Substitutions in an antibody Fv designed against a bacterial cytochrome c

The surface that this binder covers on cytochrome c from a Xanthomonadales bacterium is almost entirely helical. It brings together stretches that lie far apart in the sequence, with glycines and alanines set among larger hydrophobic and charged residues. The binder is an antibody Fv, and its VH and VL chains, like the target, are each numbered sequentially. All structures here are predicted, and every effect on binding is computed from them rather than measured.

Target sequence: MPLISPFRLRAQRLGLVAALLLASTSLAAQSVRPDQAIEYRQSVYQVILWNFQPLGAMARGRIPFDRTTFRRHAQRLANLSGHLLEGFPEGSDSGAETAAKAEIWENWADFESKMNDFRKASRELAVASRTEDFEALKTRFGAVGGTCKACHDSYKID

Starting Fv: VH: EVKLVESGGGLVKPGGSLKLSCAASGFTSKDYIMSWVRQTADKRLEWVASILGDTYAFYSGSVKGRFTISRDIARNILYLQMSSLRSEDTAMYYCARLPFLDDHEDHWGQGTLVTVSS VL: DVVVTQTPLSLPVSLGDQASISCRSSEVLDIFDFFSSREWYLQKPGQSPKLLIYKTSNRAPGVPDRFSGSGSGTDFTLKISRVEAEDLGVYYCFDSDLFHSKFGGGTKLEIK

The first candidate has methionine in place of VL Leu98, in CDR-L3. The starting Fv has no reliable placement on the target, so the leucine's contacts are unknown. The substitution is predicted to boost binding, and this candidate becomes the parent sequence, the best design so far and the basis for further substitutions. The Fv now takes a defined position, but the methionine makes no consistent contact with the target, so its contacts do not explain the gain.

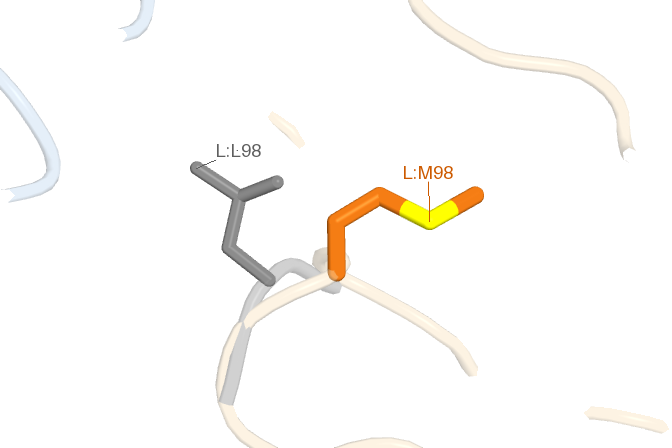
Methionine (orange) in place of VL Leu98 (gray), with target residues, blue in these close-ups, too distant to be drawn. Here and below, any dashes link polar atoms that lie close in one sampled model; the text follows the consensus of the predictions, so the two can differ.

Glutamate in place of VL Phe35 changes a CDR-L1 ring that rests against target Phe52, Phe141, Gly142 and Gly145. Predicted affinity is far lower than for the parent sequence, and the Fv loses its defined position. Glycines leave the face of a helix open to a flat ring, and a charge is probably costly to bury between them and the target's phenylalanines.

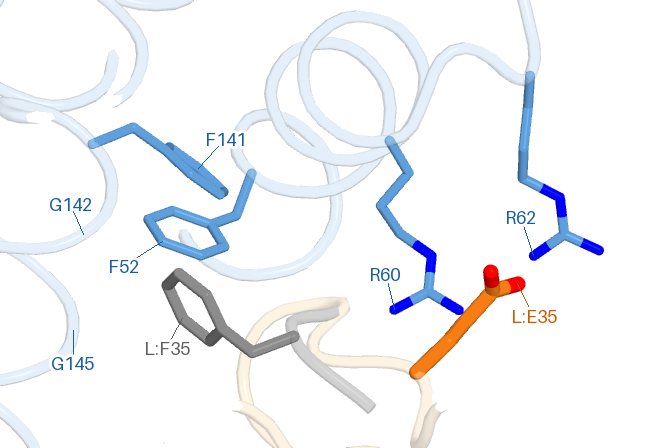
Glutamate in place of VL Phe35, with target Phe52, Phe141, Gly142 and Gly145.

The next candidate pairs methionine in place of the same VL Phe35 with tyrosine in place of VH Phe58, a CDR-H2 residue that only grazes target Gly146. It scores below the parent sequence and yields no dependable complex. Loss of the VL ring is a plausible cause, though this pairing cannot separate the two substitutions.

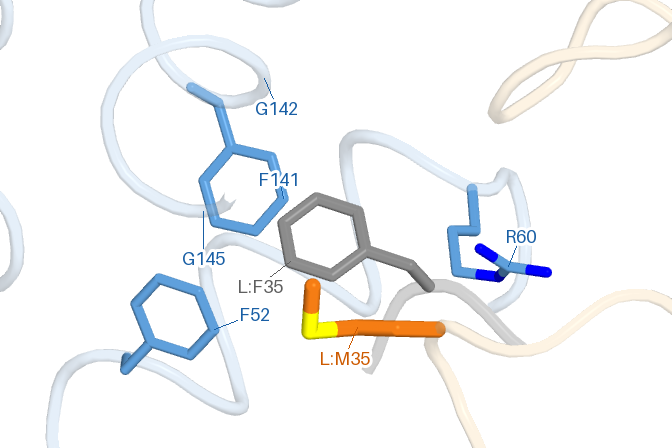
Methionine in place of VL Phe35, with target Phe52, Phe141, Gly142 and Gly145.

In CDR-H3, glycine goes in place of VH Asp102. The aspartate forms a main-chain hydrogen bond with target Ala59, lies against target Arg60 and Lys138, and makes a salt bridge to that lysine. Computed binding goes down sharply, and the model cannot settle on a placement. Glycine removes the side chain and its charge, and probably also loosens the loop that presents the hydrogen bond.

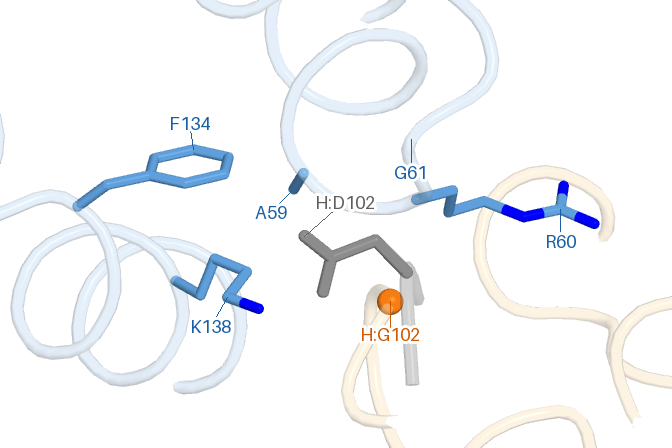
Glycine in place of VH Asp102, with target Ala59, Arg60 and Lys138.

Glycine in place of VH Asp102 is then combined with tyrosine in place of VL Phe32, whose ring meets target Cys148, Lys149 and His152. By the model, this candidate is much less likely to bind than the parent sequence, and its position is uncertain. The glycine alone already causes a large loss, so little can be said about the tyrosine.

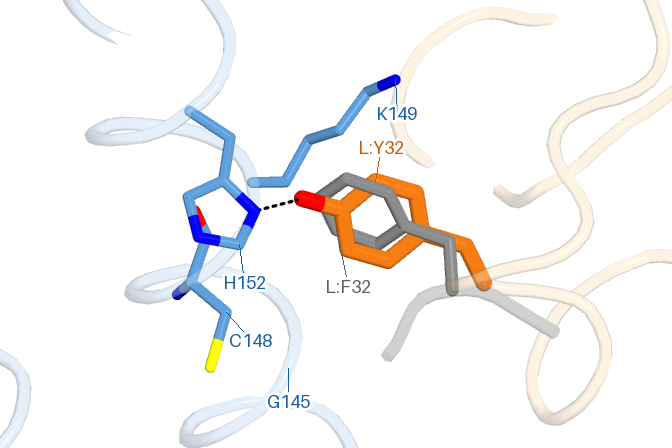
Tyrosine in place of VL Phe32, with target Cys148, Lys149 and His152.

Histidine in place of VH Leu52 alters a CDR-H2 side chain that sits against target Gly142. The candidate scores far below the parent sequence, with no trustworthy complex to inspect. A polar, rigid imidazole may fit this close approach to the helix less well than a nonpolar leucine.

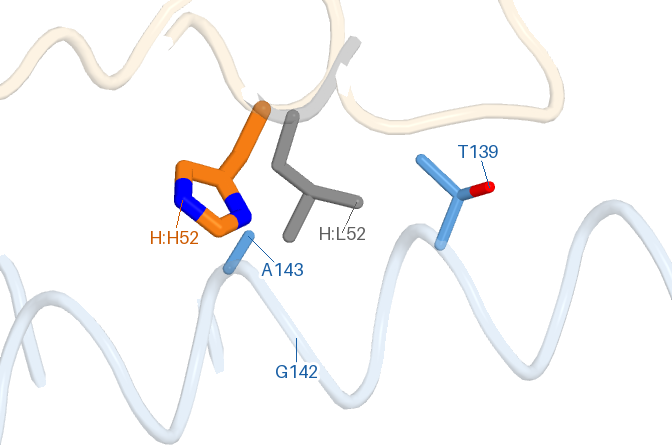
Histidine in place of VH Leu52, with target Thr139, Gly142 and Ala143.

Methionine in place of VL Phe35 now appears alone, replacing the ring that covers target Phe52, Phe141, Gly142 and Gly145. It is predicted to diminish binding greatly, and no clear binding position emerges. Since both glutamate and methionine fare badly, the site seems to need the shape of the ring as well as its nonpolar character. The milder loss when VH Tyr58 is also present hints at some compensation, but no contacts are available to explain it.

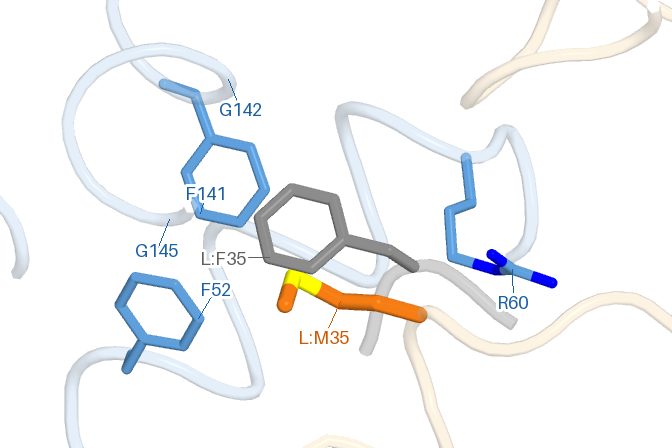
Methionine in place of VL Phe35, with target Phe52, Arg60, Phe141, Gly142 and Gly145.

Another candidate has tyrosine in place of VH Leu52, next to target Gly142, and tyrosine in place of VL Phe99, which reaches from CDR-L3 to target Gly145, Gly146 and Lys149. Predicted affinity is much lower, and the Fv is not reliably placed. Both positions face glycines, where extra bulk or a buried hydroxyl could be hard to accommodate, and either substitution could be responsible.

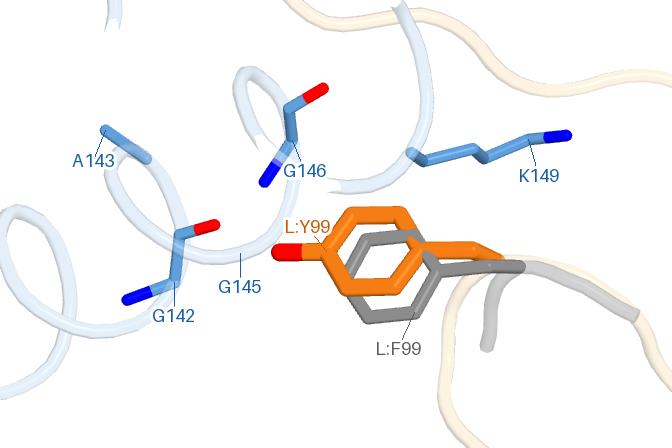
Tyrosine in place of VL Phe99, with target Gly145, Gly146 and Lys149.

In CDR-H2, leucine in place of VH Gly53 comes with lysine in place of VH Thr55. Neither original residue touches the target consistently. Computed binding goes up by a large margin, and both substitutions join VL Met98 in the parent sequence. VH Leu53 now leans on target Thr139, while VH Asp31 in CDR-H1 gains a backbone hydrogen bond with that threonine and a contact with target Ala136. Like charges also approach each other, VH Lys55 near target Lys120 and VH Asp31 near target Asp133. The broader contact along the helix probably outweighs any repulsion, although neither substitution is tested alone.

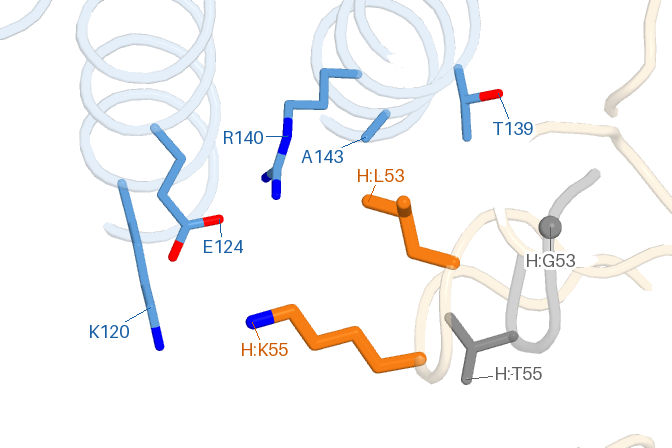
Leucine in place of VH Gly53 and lysine in place of VH Thr55, with target Lys120, Thr139 and Arg140.

Leucine in place of VL Phe34 changes a CDR-L1 residue that spans target Phe52, Gln53, Gly56, Ala57 and Arg62 and has a backbone hydrogen bond to target Arg60. This candidate scores below the new parent sequence. Leucine keeps the hydrogen bond and the contacts with target Phe52 and Gly56 but misses the others, which suggests that the breadth of the ring matters.

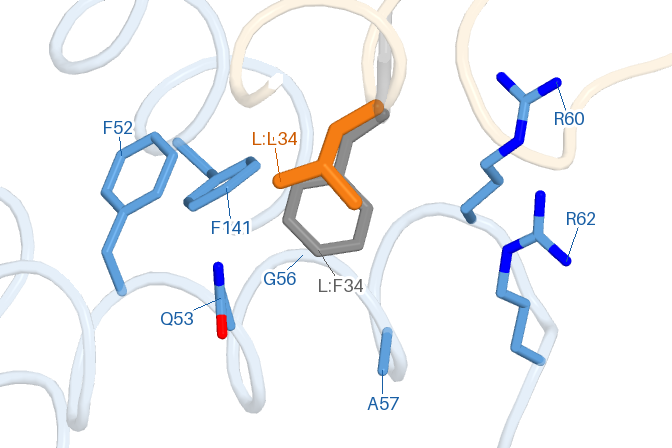
Leucine in place of VL Phe34, with target Phe52, Gln53, Gly56, Ala57 and Arg62.

Next come glutamine in place of VH Leu101 and tyrosine in place of VL Ile31. The leucine nestles among target Ala59, Lys138 and Phe141, and the isoleucine touches target Leu49 and Phe52. The pair is predicted to diminish binding severely, leaving no well-defined complex. Both substitutions bring polar groups into largely nonpolar contacts, a likely cost that cannot be divided between them.

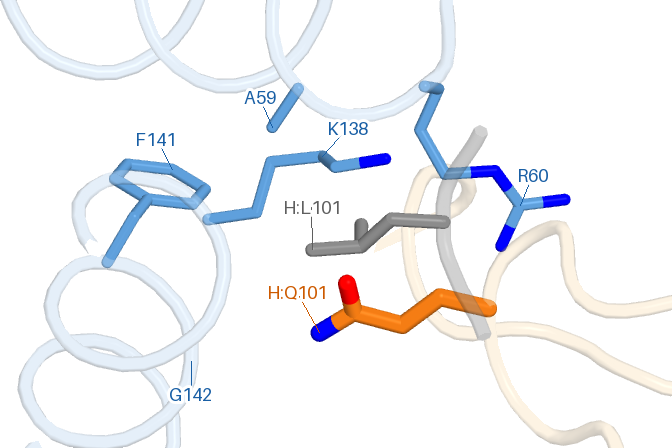
Glutamine in place of VH Leu101, with target Ala59, Lys138 and Phe141.

Leucine in place of VL Phe34 returns alongside serine in place of VL His100, which lightly brushes target Lys149 and Asp153. Predicted affinity is lower than for the parent sequence. The leucine again covers less of the helix, the serine just reaches target Lys149, and a salt bridge between VL Asp33 and target Arg62 disappears. The result resembles that of the leucine alone, so the serine appears to make little difference.

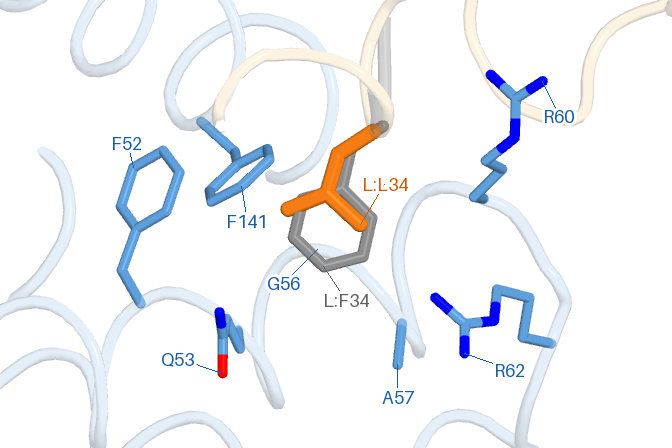
Leucine in place of VL Phe34, with target Phe52, Gly56, Arg60 and Arg62.

A further candidate has serine in place of VL Phe34 and asparagine in place of VL Lys55. This CDR-L2 lysine lies along target Arg60, despite their shared charge, and hydrogen bonds to its backbone. Computed binding goes down. The serine keeps the backbone hydrogen bond to target Arg60 and touches target Gly56 and Phe141, but gives up the ring's other contacts, including target Phe52. The asparagine also hydrogen bonds to target Arg60, while VH Asp31 loses touch with target Ala136. Reduced coverage at VL 34 would fit the leucine result, though the asparagine may contribute.

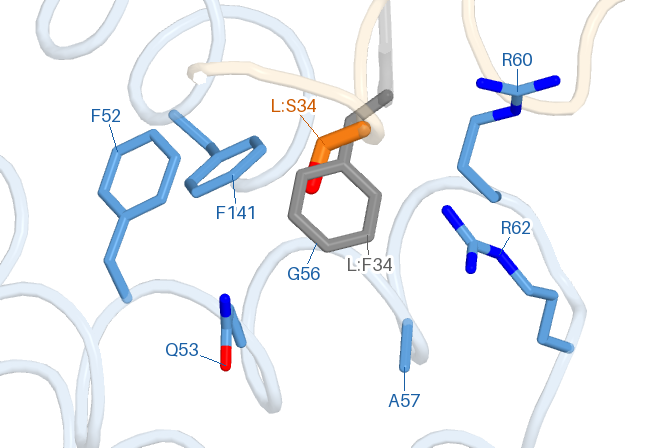
Serine in place of VL Phe34, with target Phe52, Gly56, Arg60 and Phe141.

Arginine in place of VH Lys55, near target Lys120, is paired with methionine in place of VH Asp102. In this parent sequence the aspartate still has its main-chain bond to target Ala59 and contacts target Arg60 and Lys138, though without the earlier salt bridge. The model makes this candidate far less likely to bind. Arginine leaves the like-charge pairing in place, while methionine touches target Lys138 and Thr139 and loses target Ala59 and Arg60. Elsewhere some VL contacts appear, but VL Lys55 nears the positive target Lys138, VH Asp31 leaves target Ala136, and VH Leu52 leaves target Thr139. Given the glycine result, a disturbed CDR-H3 is the likelier cause, without clearing the arginine.

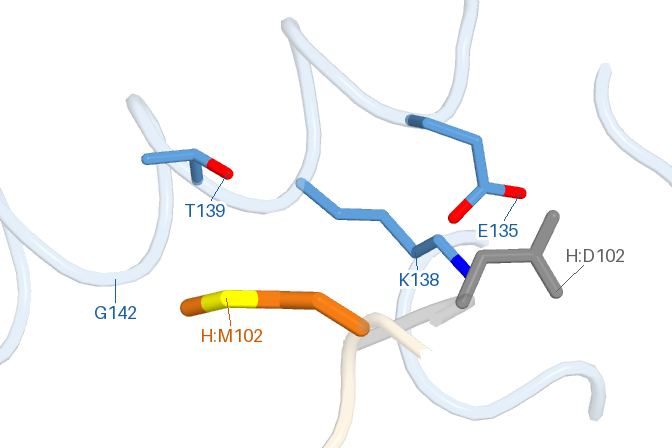
Methionine in place of VH Asp102, with target Glu135, Lys138 and Thr139.

Serine in place of VL Asp33 changes the CDR-L1 residue that forms a salt bridge with target Arg62. Predicted affinity is higher, and the serine enters the parent sequence. It only skims target Arg60 and Arg62, but neighboring VL Phe34 now also presses against target Arg60, and VH Asp31 is no longer close to the like charge of target Asp133. These adjustments may be worth more than the salt bridge, since such bridges often add little when exposed to water.

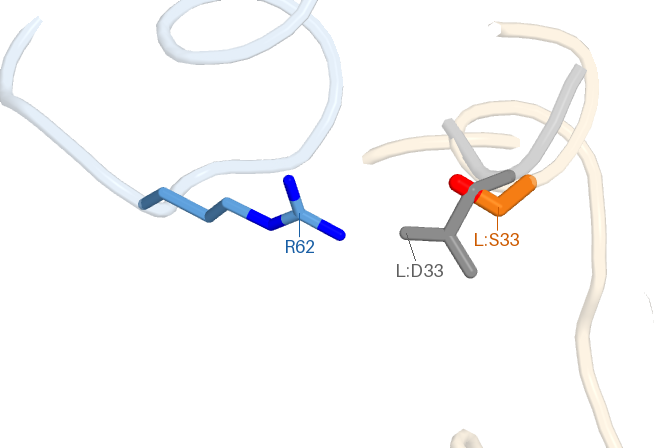
Serine in place of VL Asp33, with target Arg62.

That candidate is the best design overall, carrying VH Leu53, VH Lys55, VL Ser33 and VL Met98. It scores far above the starting Fv, and its interface is predicted with confidence. In this complex VL Met98 does reach target Gly142, and VH Leu53 touches target Arg140 as well as Thr139.

Final Fv: VH: EVKLVESGGGLVKPGGSLKLSCAASGFTSKDYIMSWVRQTADKRLEWVASILLDKYAFYSGSVKGRFTISRDIARNILYLQMSSLRSEDTAMYYCARLPFLDDHEDHWGQGTLVTVSS VL: DVVVTQTPLSLPVSLGDQASISCRSSEVLDIFSFFSSREWYLQKPGQSPKLLIYKTSNRAPGVPDRFSGSGSGTDFTLKISRVEAEDLGVYYCFDSDMFHSKFGGGTKLEIK

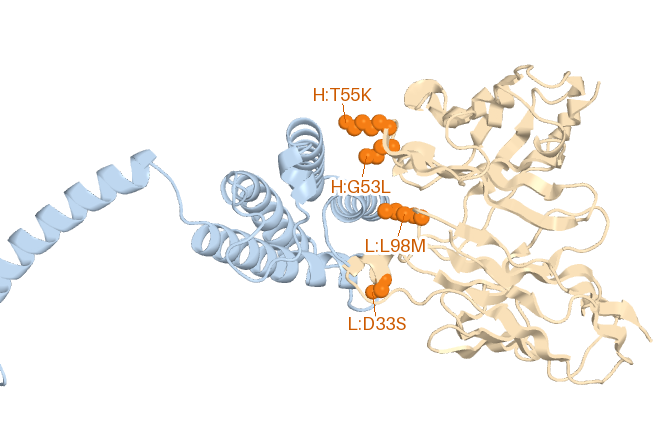
The whole final complex, with the target pale blue, the binder pale orange and the side chains that differ from the start as orange spheres.

The predictions favor a binder that lays aromatic and aliphatic side chains over this target's glycine-bearing helices. The clearest preferences are phenylalanine at VL 35 over target Phe141, Gly142 and Gly145, phenylalanine at VL 34 across target Phe52, Gln53 and Gly56, leucine at VH 52 against target Gly142, and aspartate at VH 102 beside target Ala59, Arg60 and Lys138. Nonpolar VH Leu53 and Leu101 and VL Ile31, Phe32 and Phe99 extend the interface, although the evidence for them comes only from paired substitutions. The model also prefers methionine to leucine at VL 98, and a small neutral serine to aspartate at VL 33. It disfavors trading the central CDR-L1 rings for nonaromatic side chains, bringing polar or charged groups into the nonpolar contacts, and replacing VH Asp102 with glycine or, probably, methionine.